# A nanobody against a GNAT acetyltransferase, residue by residue

The starting design was a nanobody (VHH) set against a GNAT family N-acetyltransferase from an Actinomycetes bacterium. All structures and binding effects described here came from structure prediction, not laboratory testing.

Target sequence: MELPHETQPVIHCERLDLHHLAADDLLTLSSDPENKSIYLDNGYRNPHRVLMEGPSPVRWRLPQVLADASVNKWFIRWMVERDSKVIVGSLSFHGPPDERGMLEIGLGVHEKFQRQGYAREALIGMWMWASEQPGVKVFRYTVDPNNEPSVGLVRGLGFNHVGQQIDEEDGPEDIYEMSVRDFCNRNLL

Starting nanobody: QVQLVESGGGLVQPGGSLRLSCAASGSTFPLLLSGWYRQAPGKQRELVAHIIGNGRTKYADSVKGRFTISRDNAKNTVYLQMNSLKPEDTAVYYCNELRLLGPGPRGGNVDFEESWGQGTQVTVSS

This is the structural model for those sequences.
Amino acid sequence: MELPHETQPVIHCERLDLHHLAADDLLTLSSDPENKSIYLDNGYRNPHRVLMEGPSPVRWRLPQVLADASVNKWFIRWMVERDSKVIVGSLSFHGPPDERGMLEIGLGVHEKFQRQGYAREALIGMWMWASEQPGVKVFRYTVDPNNEPSVGLVRGLGFNHVGQQIDEEDGPEDIYEMSVRDFCNRNLL
Amino acid sequence: QVQLVESGGGLVQPGGSLRLSCAASGSTFPLLLSGWYRQAPGKQRELVAHIIGNGRTKYADSVKGRFTISRDNAKNTVYLQMNSLKPEDTAVYYCNELRLLGPGPRGGNVDFEESWGQGTQVTVSS
Repeated sequence: MELPHETQPVIHCERLDLHHLAADDLLTLSSDPENKSIYLDNGYRNPHRVLMEGPSPVRWRLPQVLADASVNKWFIRWMVERDSKVIVGSLSFHGPPDERGMLEIGLGVHEKFQRQGYAREALIGMWMWASEQPGVKVFRYTVDPNNEPSVGLVRGLGFNHVGQQIDEEDGPEDIYEMSVRDFCNRNLL
Repeated sequence: QVQLVESGGGLVQPGGSLRLSCAASGSTFPLLLSGWYRQAPGKQRELVAHIIGNGRTKYADSVKGRFTISRDNAKNTVYLQMNSLKPEDTAVYYCNELRLLGPGPRGGNVDFEESWGQGTQVTVSS
């Protein structure tokens, strides 16, 4: 019996489709990162090699999924520009909700697509999906304090600075949080 | 730390068979993934087969139907049975393991250890 092929439904944003990766896709990306069928079978194009080179969340998510496949619902989605079918980035929660019901999210938008509102669009779409899931109470976003666009984004959305942490790979990060209730009150239309 | 020792390589004629073994020692942490990779001269290392902790397997297309990965938990050993060998199977074969160490330092992550063996040569030649 193979790893589950089950995926979550695509999240449809204004310009983006957030396409969930199955557990088997994570294993394929880890073991055969040149495998183009993983995106071509969906009609997507990946000219910027998102998740195929450089630092990748797959390194962290695959061991979690191998330990417990049920947590994959919280993990990696490609950010696909709907009209062109081009993959412009990816995003993922870092784990299932913790004991506080907190979800921490990470994302990357390829440099050619930055500062075009894709990060904000994807984050809102992913958080809206998460707000519908049982047990989710707090959203967390961590950011390099020197990344002014990202700081501006989360502050503009109503997130509160709640602390700092040291990431072994990324160094110091500011921690921003917002309750799901406050998020929904500000962002549901 | 886990130490991985491969054995069972050698010279074999086309159509022949070999059985590779990868014995793990030095850790009792739960096994998430075991695998075999191979690297031929002048080529990049490529996946041959994986077996995950629950026993599920995955194979490269080039070896499906000819190779079988299996695990003996009591001996802490992973095997690769290679049948119908072809000259293009000539390579150094490496075993690889991923083991769960526990919760990671970041919330939601896990701490894990990746280990590689030193390799065993398989040569398929008439």

Residues are numbered sequentially along each chain, without an antibody numbering scheme.

The nanobody lay across two helical stretches of the target. Its Leu32 in CDR1, with Leu98, Val110 and Phe112 in CDR3, gathered around target Pro63, while its Leu33, Leu47 and His50 covered target Leu27 and Ser31. CDR2 reached the target's N-terminus, and Arg106 in CDR3 extended toward target Glu104 and Asp167.

## The helical face and its polar borders

The first design combined L32K/L98Y, and predicted binding fell sharply. Both binder leucines had rested against target Pro63, with Leu32 also touching Leu66 and Ala67. The variant could not be placed with confidence. A charge and a bulky aromatic ring may each be awkward on this nonpolar patch, but their effects could not be separated.

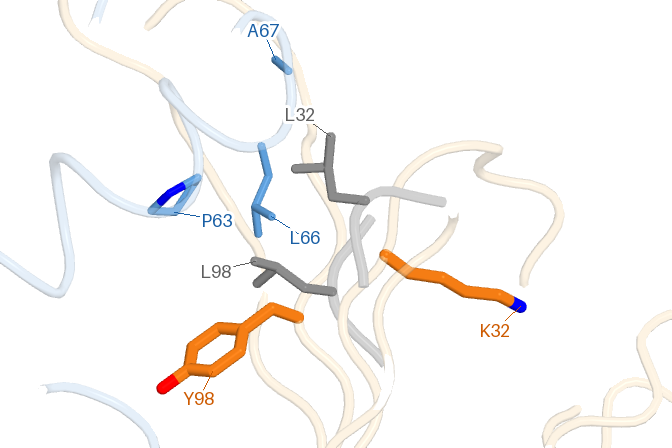
L32K/L98Y by target Pro63, Leu66 and Ala67, with old side chains gray, new ones orange and target residues blue. Here and below, any dashes link polar atoms that lie close in one sampled model; some don't hold up in repeat predictions, and the text doesn't count them.

K58R, in CDR2, was predicted to preserve affinity. Arginine kept the lysine's hydrogen bond to target Thr28 and added a salt bridge to Asp24, while binder Arg56 picked up a hydrogen bond to the backbone of target Leu3. These additions brought no clear benefit, and Lys58 stayed.

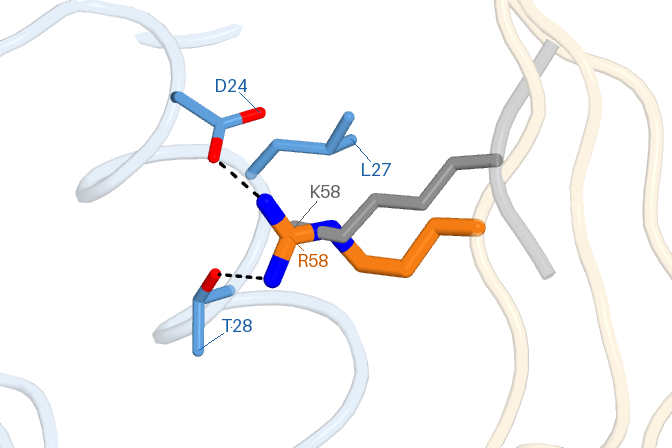
K58R beside target Asp24, Leu27 and Thr28.

Next to the starting design, R106Q/F112Y was expected to bind far worse. In CDR3, Arg106 had hydrogen-bonded to target His94 and paired with Glu104 and Asp167, while Phe112 had lain against target Arg59, Trp60 and Pro63. No reliable binding arrangement emerged. Losing the positive charge could account for that, but so could adding a hydroxyl to a closely packed ring.

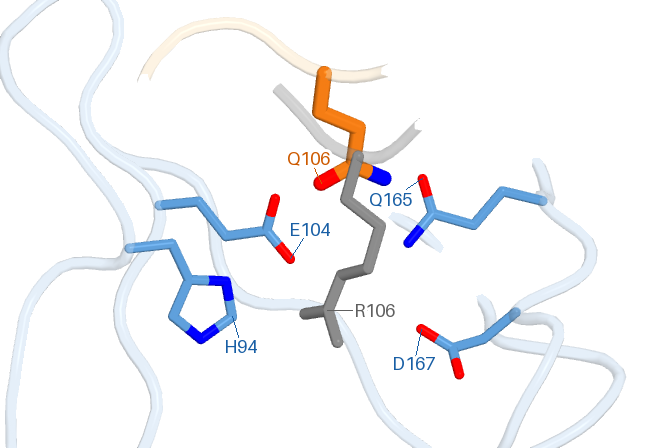
R106Q among target His94, Glu104, Gln165 and Asp167.

With R56K, modelled recognition of the target was intact. The CDR2 arginine had leaned on target Met1 and Glu2 and hydrogen-bonded to the Glu2 backbone. Lysine gave up Met1 and formed a salt bridge with Glu2, apparently an even trade, so the starting design remained the best so far.

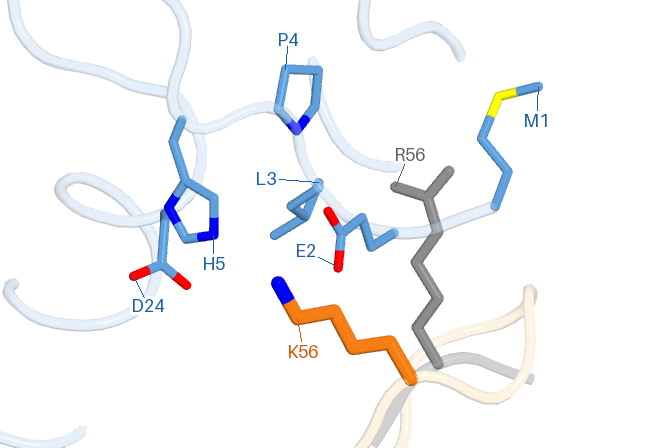
R56K near target Met1, Glu2, Leu3 and Asp24.

## Along the helix bearing Pro63

For N109E, in CDR3, predicted binding moved upward. The asparagine had hydrogen-bonded to target Arg61; glutamate made a salt bridge there and also lay against Gln64. A longer, negatively charged side chain plausibly suited the arginine, although this comparison did not show that the charge was responsible. N109E was carried forward as the best design so far.

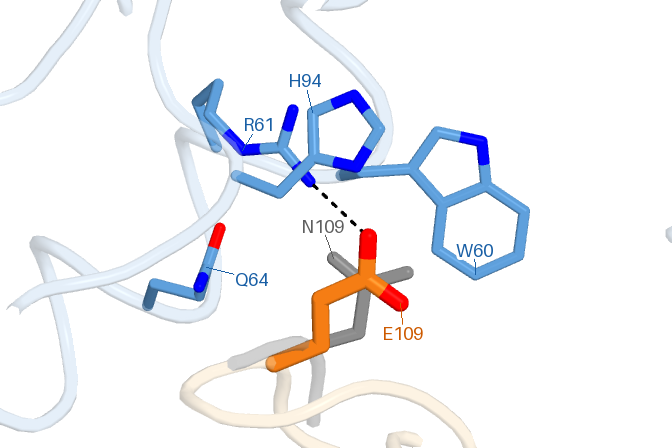
N109E with target Trp60, Arg61, Gln64 and His94.

Next door, V110M was predicted to lower affinity greatly. The binder's valine had fitted against target Pro63 and Gln64, whereas methionine kept only Gln64. Binder Leu33 also lost touch with target Leu27. Being hydrophobic was evidently not enough, and the longer, flexible chain may have disturbed how the nanobody sat.

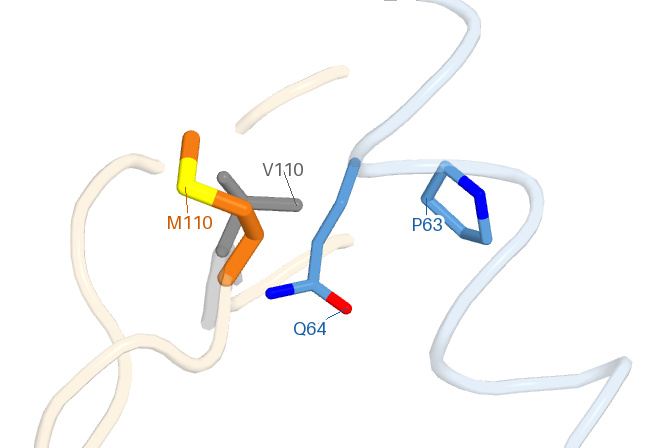
V110M against target Pro63 and Gln64.

Compared with the best design so far, V110N also bound far worse in the prediction. The model found no convincing placement for it. Asparagine is near valine in size, but offers a polar amide where a hydrocarbon had met target Pro63. Together with the methionine result, this suggested a need for both compact shape and nonpolar character.

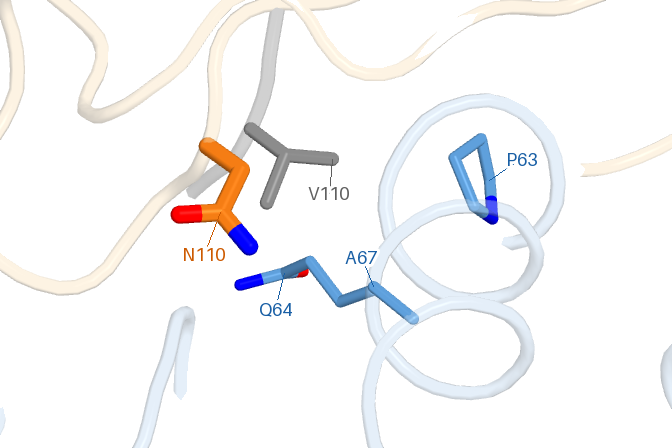
V110N by target Pro63, Gln64 and Ala67.

In the L32V design, predicted recognition was much poorer. The CDR1 leucine had spanned target Pro63, Leu66 and Ala67, and with valine the complex became uncertain. Valine is shorter and branches closer to the backbone, so it probably could not fill the same space.

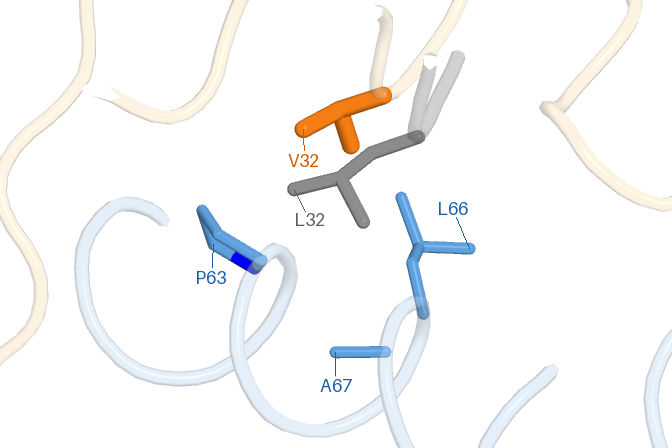
L32V facing target Pro63, Leu66 and Ala67.

The pair L32P/I52R sent computed binding steeply downward, leaving no trustworthy arrangement to inspect. Binder Ile52, in CDR2, had touched target Leu3 and shared Leu66 with binder Leu32. Proline may have bent CDR1 and arginine may have brought charge into a greasy spot, but neither could be blamed individually. The N109E design remained the best so far.

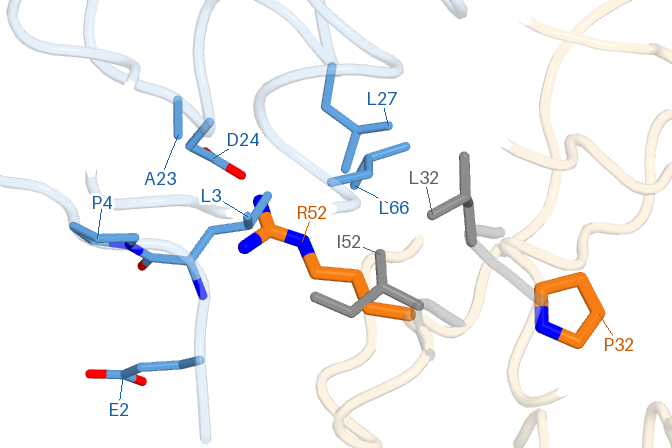
L32P/I52R laid onto the earlier design's pose, near target Leu3, Asp24, Leu27 and Leu66.

## CDR2 and the middle of CDR3

R56G came out as affinity-enhancing in the prediction. In the best design so far, binder Arg56 had rested on target Glu2 and formed a salt bridge with it. Glycine only grazed Met1, and binder Asn54 lost its hydrogen bond to the Met1 backbone. These losses did not explain the gain; perhaps glycine let the CDR2 turn relax in a way neither arginine nor lysine could. The edit was kept alongside N109E.

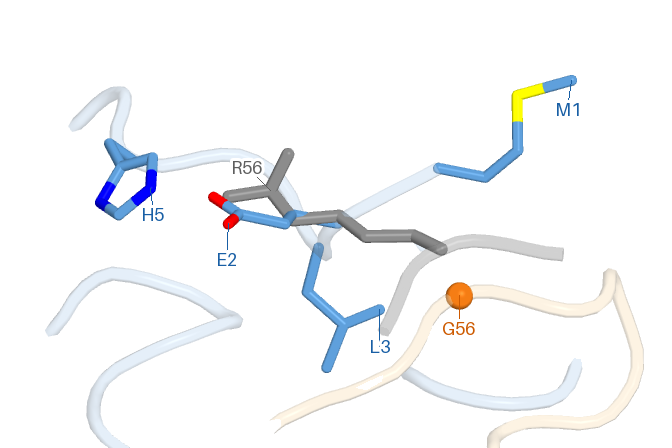
R56G at target Met1, Glu2, Leu3 and His5.

Against that design, I52L/G107P was expected to bind better. Binder Leu52 kept the isoleucine's contact with target Leu3 but not Leu66. In CDR3, Gly107 had brushed target His94 and Gly95, and proline extended that light touch to Asp98 and Met102. Proline may have stiffened the loop in a useful shape, though neither edit was tried alone. Both joined the best design so far.

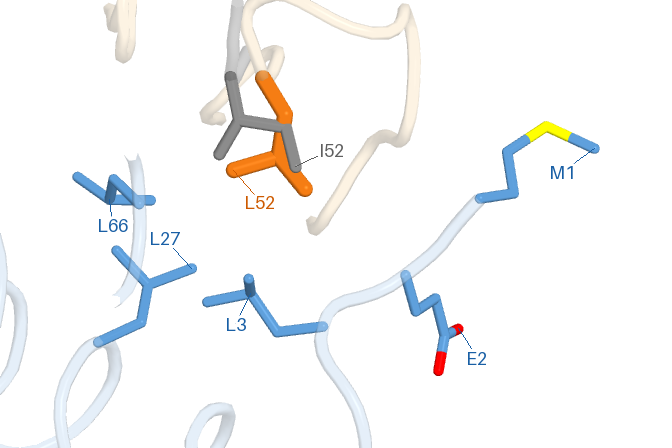
I52L near target Leu3, Leu27 and Leu66.

With E109G, modelled recognition held about level. The salt bridge to target Arg61 vanished, and glycine merely skimmed Gln64. Binder Pro105 also lost target Trp60, and binder Arg106 lost its hydrogen bond to His94 and its packing against Glu104. The contacts did not account for so little change, but the Arg61 bridge appeared dispensable in this background. Glu109 was retained.

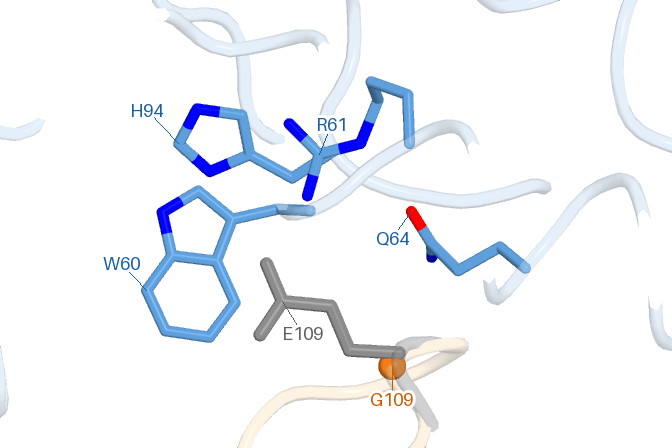
E109G beside target Trp60, Arg61, Gln64 and His94.

For G55I, in CDR2, the predicted direction of binding was downward. Glycine had hardly reached target Met1, whereas isoleucine settled against Met1 and Glu2. Binder Glu109 gained contact with target His94, but binder Lys58 lost its hydrogen bond to Thr28. A branched residue may have strained the turn, outweighing the added packing. Gly55 stayed.

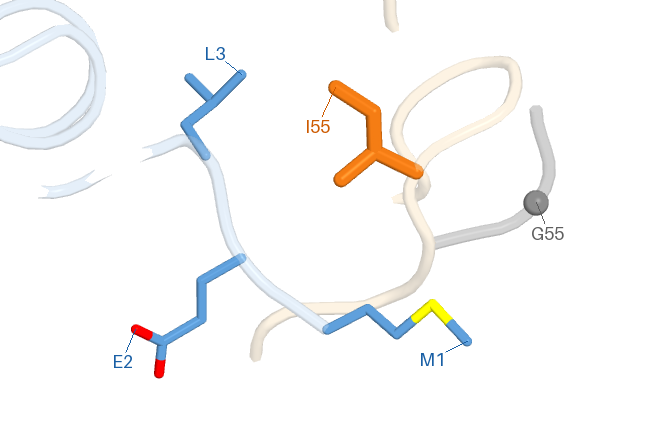
G55I by target Met1, Glu2 and Leu3, with the old binder laid onto the new pose.

K58Y was computed to leave affinity about the same. By now binder Lys58 had a salt bridge to target Asp24 as well as its hydrogen bond to Thr28. Tyrosine exchanged these for packing against Glu2 and Leu27 and a hydrogen bond to the Leu3 backbone, while binder Asn54 re-engaged target Met1. The position seemed able to use different partners equally well, and the edit was not adopted.

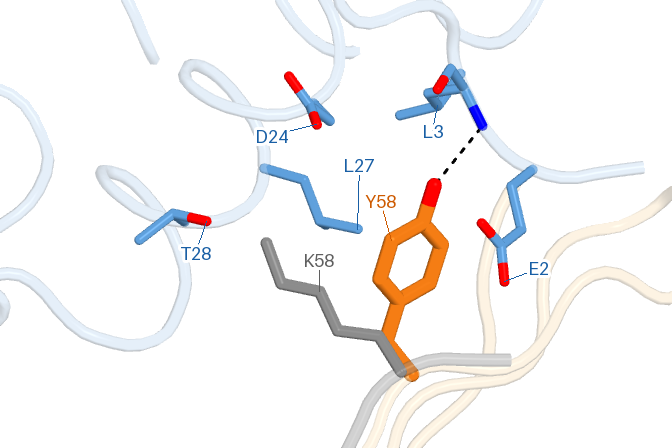
K58Y among target Glu2, Leu3, Asp24, Leu27 and Thr28.

## The helix and the neighboring acidic patch

Set beside the best design so far, P105F/V110D was predicted to bind far worse. Binder Pro105 had rested on target Trp60 and Val110 on Pro63 and Gln64, but neither replacement held a stable contact. Binder Phe112 shifted from target Arg59 and Trp60 toward Gln64, and binder Arg106 stopped packing against Glu104. A charge at 110 would be a poor match given the earlier results there, although the loss of proline could also have reshaped CDR3.

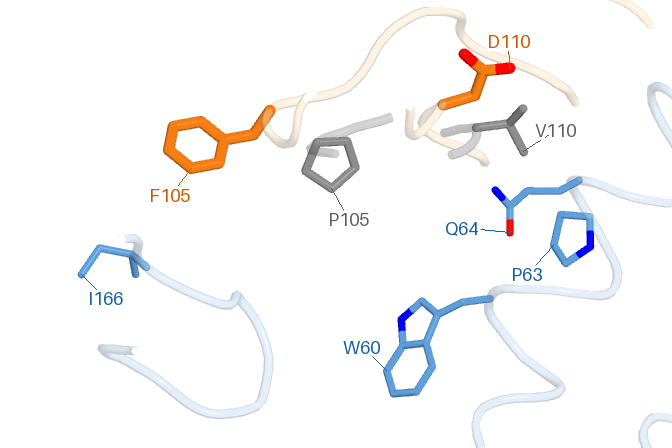
P105F/V110D near target Trp60, Pro63, Gln64 and Ile166.

In the R106K design, predicted recognition was preserved. Like the binder's arginine, lysine formed salt bridges with target Glu104, Asp167 and Glu173, though it lay against His94 without hydrogen-bonding to it. Positive charge therefore seemed to matter more than arginine's particular shape. With no gain, Arg106 remained.

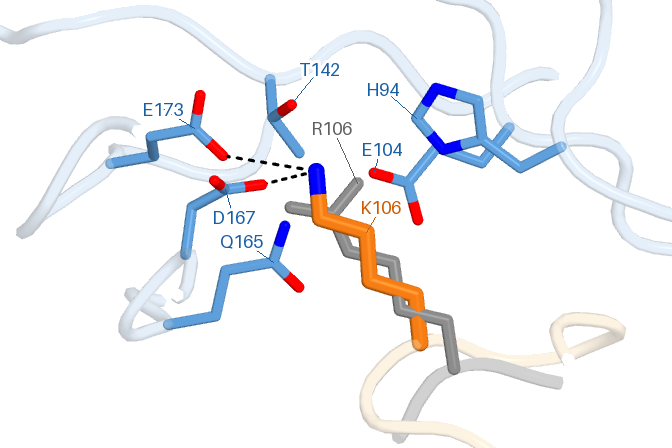
R106K with target His94, Glu104, Asp167 and Glu173.

L32E moved predicted binding downward. The CDR1 glutamate still touched target Leu66 but lost Pro63 and Ala67. Binder Pro105 came away from target Trp60, while binder Asn54 gained a hydrogen bond to the backbone of target Met1. Glutamate may have retained some of the reach that valine lacked, but its carboxylate probably suited the nonpolar surface poorly. The edit was dropped.

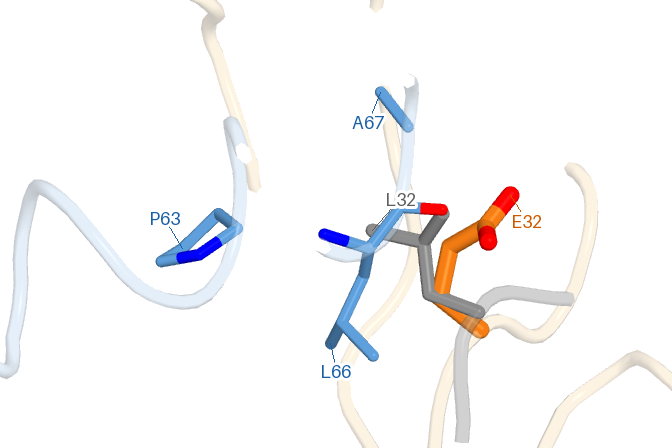
L32E against target Pro63, Leu66 and Ala67.

## What this target wants from a binder

The best design overall carried I52L/R56G/G107P/N109E. It had a confidently modelled interface and was predicted to bind far better than the starting nanobody.

Final sequence: QVQLVESGGGLVQPGGSLRLSCAASGSTFPLLLSGWYRQAPGKQRELVAHILGNGGTKYADSVKGRFTISRDNAKNTVYLQMNSLKPEDTAVYYCNELRLLGPGPRPGEVDFEESWGQGTQVTVSS

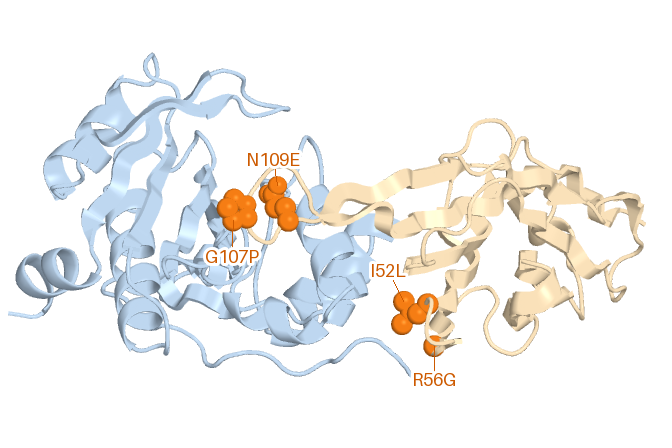
The final complex, with the target pale blue, the binder pale orange and side chains that differ from the start as orange spheres.

The predictions favor a closely fitted nonpolar surface around target Pro63, with leucine at binder position 32 and valine at 110. Binder Leu98, Pro105 and Phe112 completed the cover of that helix, though they were only changed in pairs of edits. Binder Leu33, Tyr37, Leu47 and His50, which were never varied, covered target Leu27 and Ser31.

At binder position 106, the predictions favor a long, positive side chain, arginine or lysine, facing target Glu104, Asp167 and Glu173. They also favor glycine at binder positions 55 and 56, and Leu52 together with Pro107. There was more freedom at 58, where arginine and tyrosine each matched lysine, and at 109, where glutamate improved on asparagine but glycine later did about as well.

The changes to avoid, on these predictions, are shortening or charging binder Leu32, making Val110 longer or polar, and putting a bulky, branched residue at 55. Extra contact with the target's N-terminus was no dependable route to a better design.